# Mutating a minibinder against Immunity MXAN-0049 protein domain-containing protein

The target is the bacterial Immunity MXAN-0049 protein domain-containing protein.

Target sequence: MQKLLFPDIKKTPNITLSDKASCYEMIWEDGGHIDQNIYDLSNLEFICEGPPPKKKIDLLISDIGCPLVSERLKDKLQEEKIENIHFYPAQVLNSYNKDHYSNFYALNISKLESCIDTEQSEFKGRIINGKLRGIRRINKLILQPTTSAICRVTFFRRLIVVSDLALTVFNDSSFSGIKLIEPRRWDGFRGEKQ

Starting binder sequence: MTEEELREQLIDALERARDEIENVRDIVEEVEEDPESIRHLSEERREIGKELIREEEAVAREEARLRAGEPLGNLEGIRRLLRRVRRLLLRFED

Structure prediction before any mutation:
């Protein structure tokens, strides 16, 4: 079973990259390895906009498409030996008092899979020279099997697909701020069809 | 990273941003043409979508400049544009 991983937008604040961060490149949705000889990940600093949530949140996504996971969620993913993920220390500061989220980790997913079933899915594609180059609108998403328990999706890279042990971790009700959506019920945003 | 590698990464990011905006345009237009679909897109999300659509020309212009081999003199401006588009996309999905 495969699900789409989203932050629960009703429970999570907006997260923006700090102007003081050491890296502001749009690399977190690429589905590839981050070469630290090229990208400086030594200061990954984010701002939580608005009042801080009273309960701990385990999953956030920033304005650069970078997932941020709590230390306990990171530890669980590592304990289950989920492959193709890498964690980098990150700080999330509250805009009101500047110090309320000290132990988050930026999550890079280093697997990109061509898992959209283009024959059964309903979408508007960009075709150049007889080849699909992009997907502009998805009205019905059907996935082919993936080889990784977590991956980014070719042609729609902001999607994160979770299955197997990764799905079990993210489906654990002890974690908060997570929304898992069945691909066929996805509305094209961060919700489900009515 | 070489300048050519950075150029290709920026072109790819701009192309992906444009594809996302075209998706938003298709959705906004569908909602405006069909009253039944209005129940799936709030007025706030519609306005965010229109703001995204207005950014499309800037995204396409920067992509075209990079593909034409123009210098990377506007690197910070391109980064700010991509961040602004990404932020709007996140809010559009709320």
């Amino acid at each position: 079973m495969q699900k789409l991983l989203f932050p629960d937008i009703k429970k999570t604040p907006n997260i923006t990259l700090s102007d003081k961060a050491s890296c502001y490149e749009m690399i977190w949705e690429d589905g590839g390895h981050i070469d630290q000889n090229i990208y400086d990940l030594s200061n990954l600093e984010f701002i939580c906009e608005g009042p801080p949530p009273k309960k701990k949140i385990d999953l956030l996504i920033s304005d650069i498409g970078c997932p941020l996971v709590s230390e306990r969620l990171k530890d669980k993913l590592q304990e289950e030996k989920i492959e193709n993920i890498h964690f980098y220390p990150a700080q999330v500061l509250n805009s009101y008092n500047k110090d309320h989220y000290s132990n988050f980790y930026a999550l890079n997913i280093s697997k990109l899979e061509s898992c959209i079933d283009t024959e059964q899915s309903e979408f508007k594609g960009r075709i150049i020279n007889g080849k699909l180059r992009g997907i502009r609108r998805i009205n019905k998403l059907i996935l082919q099997p993936t080889t990784s328990a977590i991956c980014r999706v070719t042609f729609f890279r902001r999607l994160i697909v979770v299955s197997d042990l990764a799905l079990t971790v993210f489906n654990d009700s002890s974690f908060s701020g997570i929304k898992l959506i069945e691909p066929r019920r996805w509305d094209g945003f961060r919700g489900e069809k009515q | 990273m070489t300048e050519e590698e950075l150029r290709e990464q920026l072109i790819d990011a701009l192309e992906r941003a444009r594809d996302e905006i075209e998706n938003v345009r298709d959705i906004v237009e569908e909602v405006e043409e069909d009253p039944e679909s209005i129940r799936h897109l709030s007025e706030e999300r519609r306005e965010i979508g229109k703001e995204l659509i207005r950014e499309e020309e800037a995204v396409a212009r920067e992509e075209a400049r990079l593909r034409a081999g123009e210098p990377l003199g506007n690197l910070e401006g391109i980064r700010r544009l991509l961040r602004r588009v990404r932020r709007l996309l996140l809010r559009f999905e709320d």

Every structure and binding effect described here is computed, not measured.

## R16E

Would the binder mutation R16E be a gain or a loss for binding?

Prediction: Neither one. The starting design has no reliable placement on the target. In the mutant, E16 on helix 1 forms a salt bridge and a hydrogen bond with target R157, to no evident benefit. The starting design remains the baseline, the best design so far.

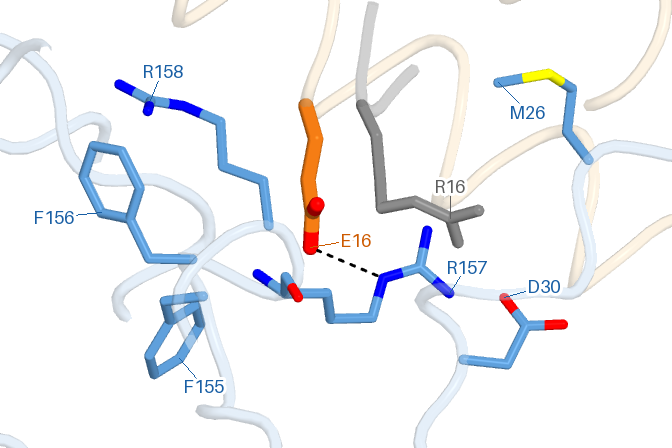
R16E near target F156, R157 and R158, with the old side chain gray, the new one orange and target residues blue. In every panel, a dashed line is a polar contact in that particular model; the discussion ignores those that don't recur across predictions.

## I27R

Is the I27R mutant a poorer binder than the baseline?

Prediction: No, it is a better one. Where the baseline has no settled pose, R27 on helix 1 rests against target F189 and hydrogen-bonds to the backbone of target D187. Arginine's long stem and polar tip plausibly serve both roles, despite the like charge of target R137 nearby. I27R is kept.

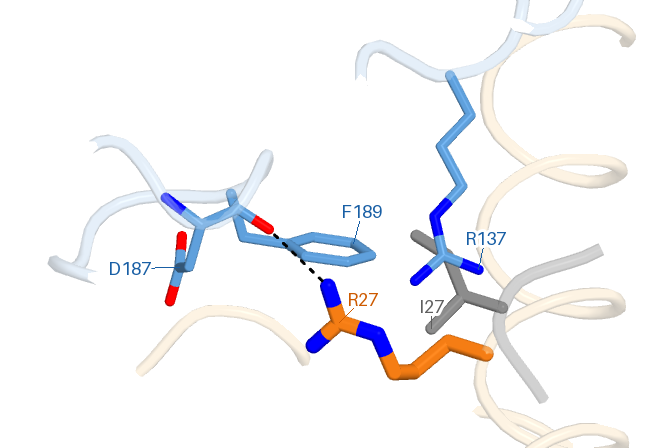
I27R with target R137, D187 and F189.

## N23D

Which binds more strongly, N23D or the baseline?

Prediction: The baseline does. N23 on helix 1 touches target R136, R137 and F189. D23 gains a hydrogen bond to the R137 backbone but leaves the other two, suggesting that broad contact matters more here than negative charge.

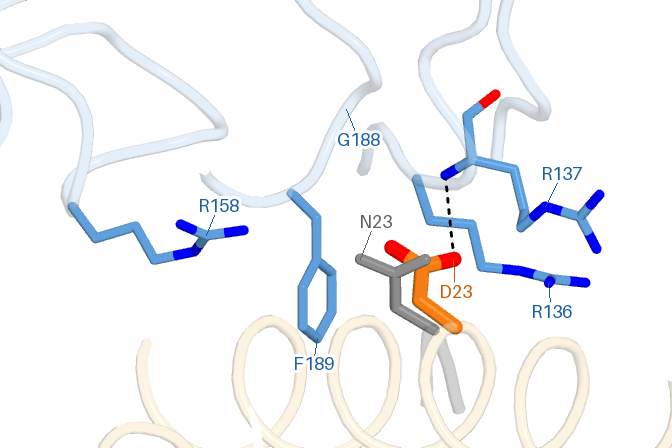
N23D with target R136, R137 and F189.

## E30R

Is E30R worth synthesizing for tighter binding?

Prediction: Probably not, as binding looks unchanged. The mutation turns a helix 1 salt bridge with target R137 into a meeting of like charges, and binder D26 loses its bridge to target K124. The contacts do not explain why this is tolerated.

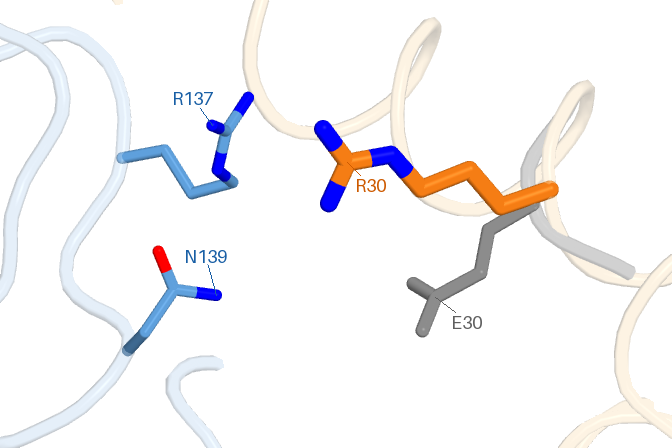
E30R with target R137 and N139.

## V24I/L90Y

What is the verdict on V24I/L90Y?

Prediction: Favourable, with far better binding. On helix 1, V24 only grazes target F189, whereas the larger I24 sits against it. On helix 4, L90 touches target I61 and D63. Y90 spreads across target N14, S62, D63 and R190 and hydrogen-bonds to the backbone of target I15 and I61, which leucine's side chain cannot do. Its own backbone also bonds to R190. Either mutation may contribute, and both join the baseline.

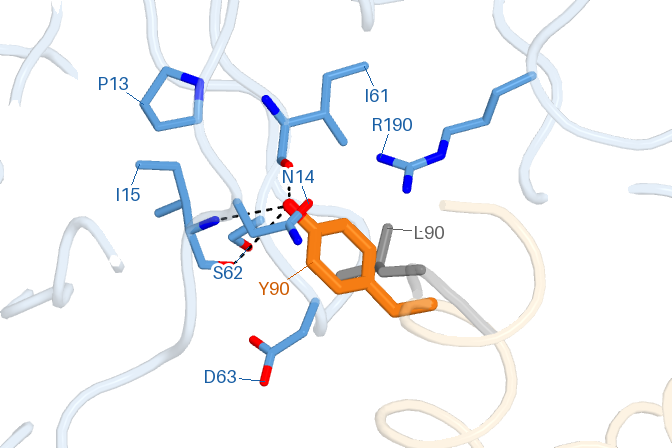
L90Y with target N14, I15, I61, S62, D63 and R190.

## E20K/R87E

Does E20K/R87E strengthen or weaken the complex?

Prediction: It weakens it greatly. E20 on helix 1 pairs with target R158, and R87 on helix 4 with target D63. Reversing both charges breaks these salt bridges, and the binder shifts. K20 finds target E29, but E87 faces the like charge of D63. Poorer charge matching is the likely cause.

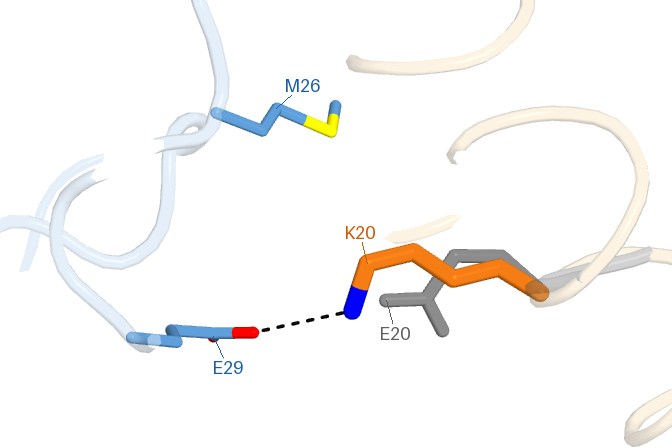
E20K near target M26 and E29, with the old binder overlaid on the new pose.

## Y90L/D94S

Would Y90L/D94S be a gain or a loss for binding?

Prediction: A large loss. L90 lacks the tyrosine's hydrogen bonds and touches only target D63. At the binder's tail, S94 gives up the aspartate's hydrogen bond to target N14 and salt bridge to target R190. This mutant alone cannot separate the two effects.

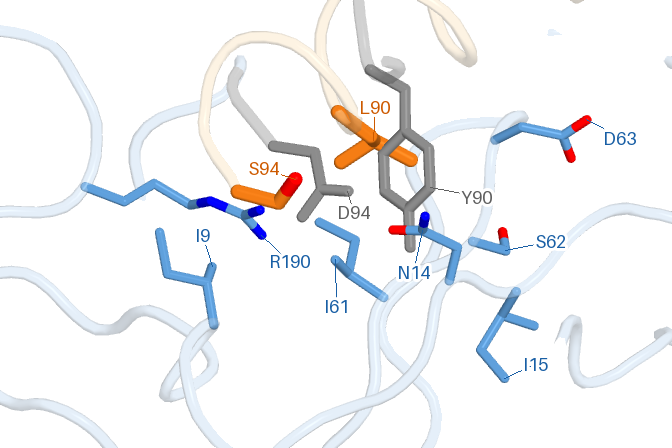
Y90L/D94S with target N14, I15, I61, D63 and R190.

## D94V

Is the D94V mutant a poorer binder than the baseline?

Prediction: No, an equivalent one. Valine also gives up the bonds to target N14 and R190, so they appear dispensable. That points to position 90 as the likelier source of the previous loss. The baseline keeps D94.

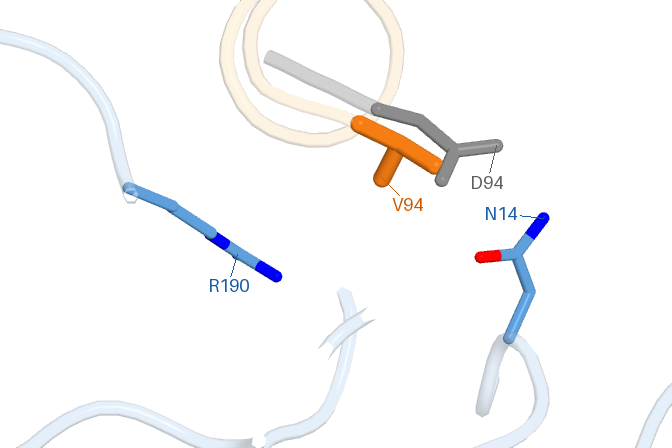
D94V with target N14 and R190.

## E22K/R86A

Which binds more strongly, E22K/R86A or the baseline?

Prediction: The baseline, by far. E22 on helix 1 lies against target R136, while R86 on helix 4 touches target M26 and pairs with target E29. The mutant cannot be placed reliably. Repulsion from R136, the missing salt bridge, or both could be responsible.

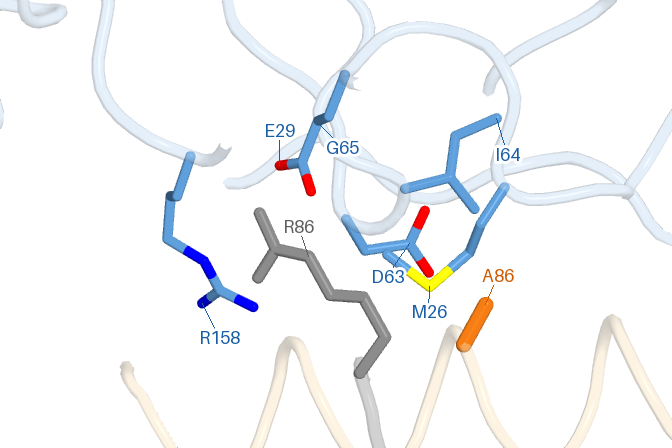
R86A with target M26, E29 and I64.

## R86H

Is R86H worth making if the goal is tighter binding?

Prediction: No, it probably binds worse. H86 still touches target M26 but loses the salt bridge to target E29. Shorter and mostly uncharged, histidine seems a poor substitute for arginine opposite this acid.

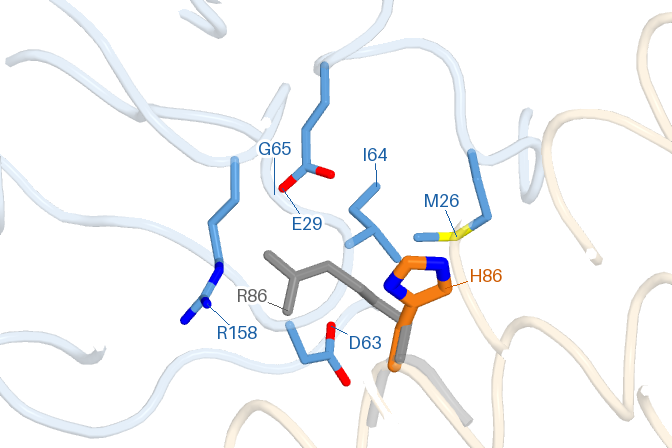
R86H with target M26, E29 and I64.

## R27A/E76D

What is the verdict on R27A/E76D?

Prediction: Unfavourable, with weaker binding. A27 still meets target F189 but no longer reaches target R137 or the D187 backbone. On helix 4, D76 loses the glutamate's hydrogen bond to target Y24. Both side chains are shorter, and either loss of reach could matter.

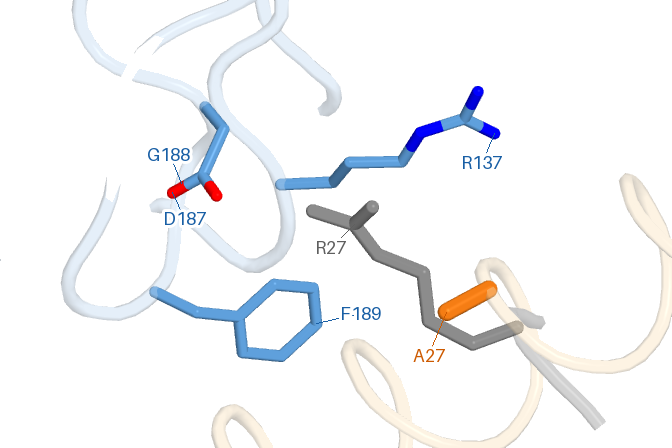
R27A with target R137, D187 and F189.

## L52M

Does L52M strengthen or weaken the complex?

Prediction: It strengthens it. Position 52 on helix 3 makes no lasting target contact as leucine or methionine, so the effect is presumably indirect. Binder R83 gains a hydrogen bond to the target Y24 backbone and binder R86 reaches target I64, but other contacts disappear, leaving the cause unclear. L52M is carried forward.

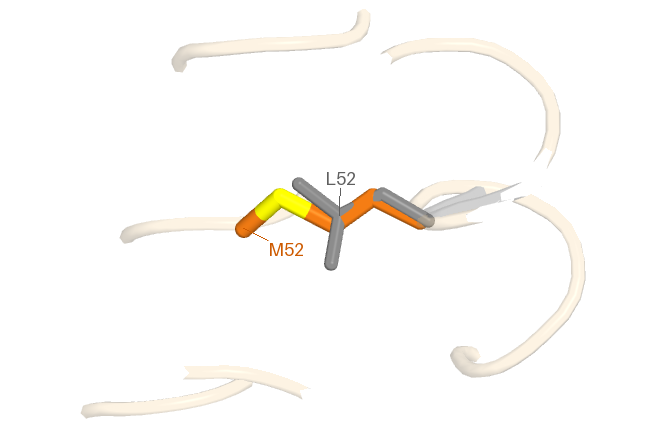
L52M, with no target residue close enough to draw.

## Y90L

Would Y90L alone be a gain or a loss for binding?

Prediction: A loss. L90 keeps its backbone hydrogen bond to target R190, but the ring's broad packing and the bonds to target I15 and I61 vanish. With binder I24 still present, this isolates a contribution from the tyrosine.

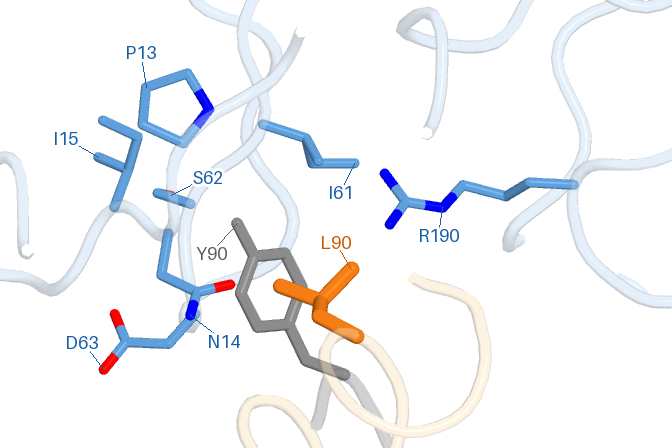
Y90L with target I15, I61, D63 and R190.

## R91L

Is the R91L mutant a poorer binder than the baseline?

Prediction: No, it is about equal. R91 on helix 4 has no persistent partner, and L91 only brushes target N14. The position seems peripheral, and the mutation is not kept.

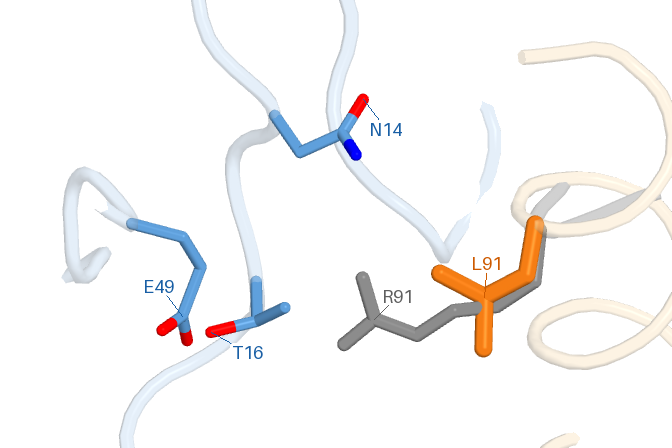
R91L with target N14, T16 and E49.

## R87T/R91D

Which binds more strongly, R87T/R91D or the baseline?

Prediction: Neither, as they look equivalent. T87 replaces the salt bridge to target D63 with a hydrogen bond, while position 91 stays out of contact. A neutral donor apparently suffices opposite D63. The baseline stands.

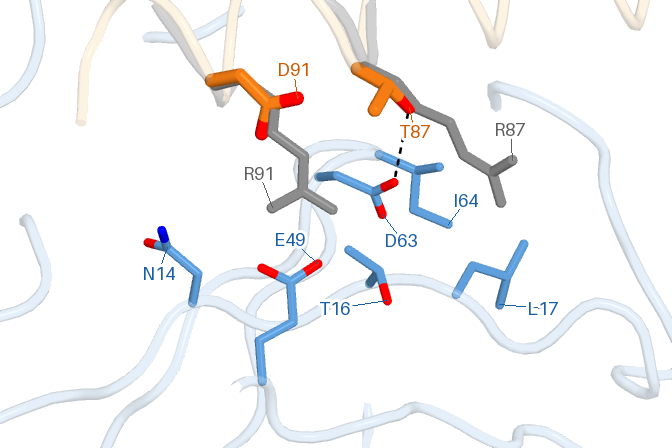
R87T/R91D with target N14, L17 and D63.

## L89T/Y90K

Is L89T/Y90K worth synthesizing for tighter binding?

Prediction: No, it probably binds far worse. L89 on helix 4 nestles against target R158 and F189, whereas the smaller, polar T89 hardly reaches R158. K90 loses the tyrosine's network and brings positive charge close to target R190. Both changes plausibly hurt.

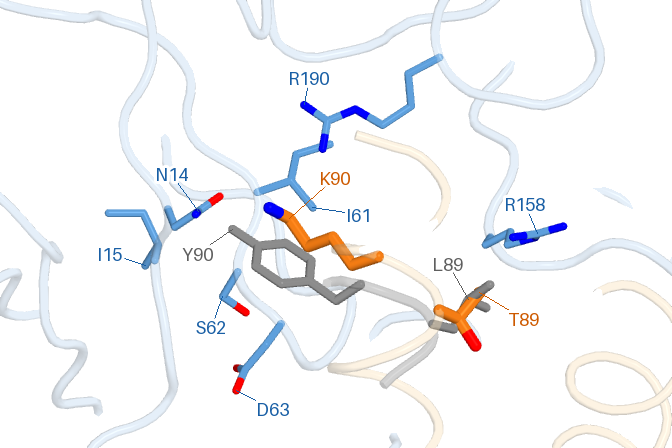
L89T/Y90K with target I61, D63, R158 and R190.

## E22F

What is the verdict on E22F?

Prediction: Neutral, with binding unchanged. Glutamate and phenylalanine both lie against target R136, so binder position 22 does not seem to need a negative charge. E22 stays.

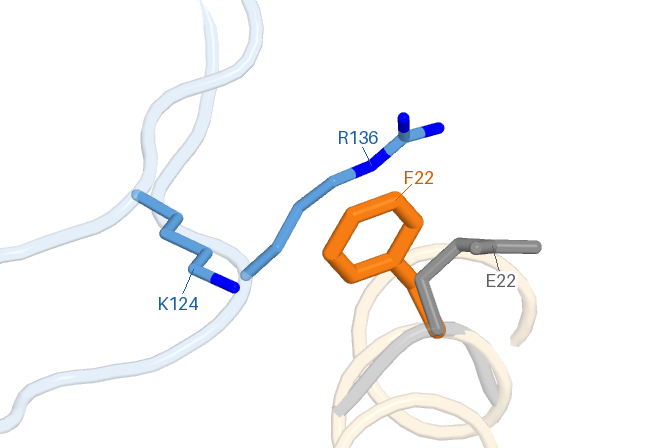
E22F with target K124 and R136.

## D19N/D26Y

Does D19N/D26Y strengthen or weaken the complex?

Prediction: It weakens it sharply. On helix 1, D19 forms salt bridges with target R126 and R136, and D26 with target K124. In the mutant the binder shifts, N19 scarcely meets R126, and Y26 leans on R136. Binder E15 also loses its bridge to R126. This basic patch probably needs at least one of the two aspartates.

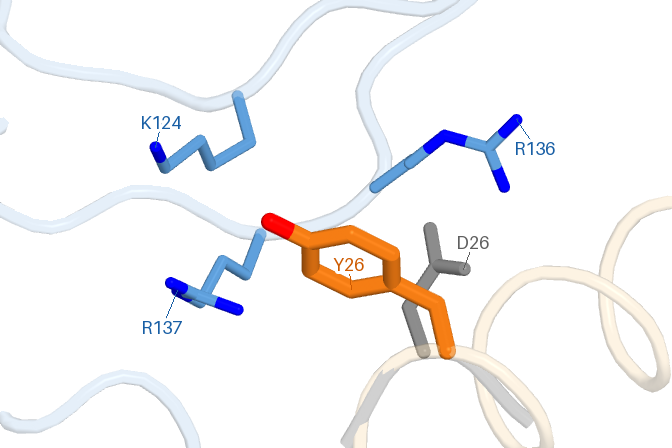
D26Y near target K124, R136 and R137, with the old binder overlaid on the new pose.

## V24I/I27R/L52M/L90Y

The best design carries these four mutations. It has a confidently modelled interface and is predicted to bind far better than the start.

Final binder sequence: MTEEELREQLIDALERARDEIENIRDRVEEVEEDPESIRHLSEERREIGKEMIREEEAVAREEARLRAGEPLGNLEGIRRLLRRVRRLLYRFED

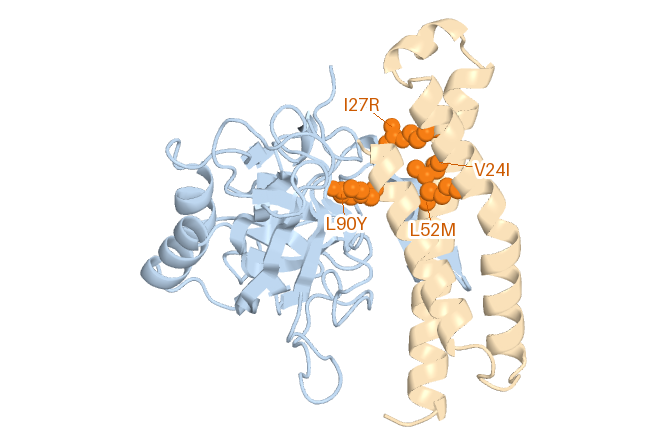
The final complex, with the target pale blue, the binder pale orange and the V24I/I27R/L52M/L90Y side chains as orange spheres.

## What this target wants from a binder

The predictions favor an interface carried by binder helices 1 and 4. The clearest preferences are tyrosine at 90 and arginine at 27, each combining packing with hydrogen bonding to the target's backbone. Arginine at 86, opposite target E29, does better than histidine, and asparagine at 23 better than aspartate. Methionine at 52 helps from outside the interface.

Paired mutations give less certain support to acids at binder positions 19, 20 and 26, facing the target's basic residues, and to hydrophobic side chains at 24 and 89, against target F189. Binder position 87 accepts arginine or threonine beside target D63, while 22, 30, 91 and 94 show some freedom.

The predictions disfavor replacing binder Y90 with leucine or lysine, shortening R86, reversing the charges at 20 and 87 together, or removing both acids at 19 and 26.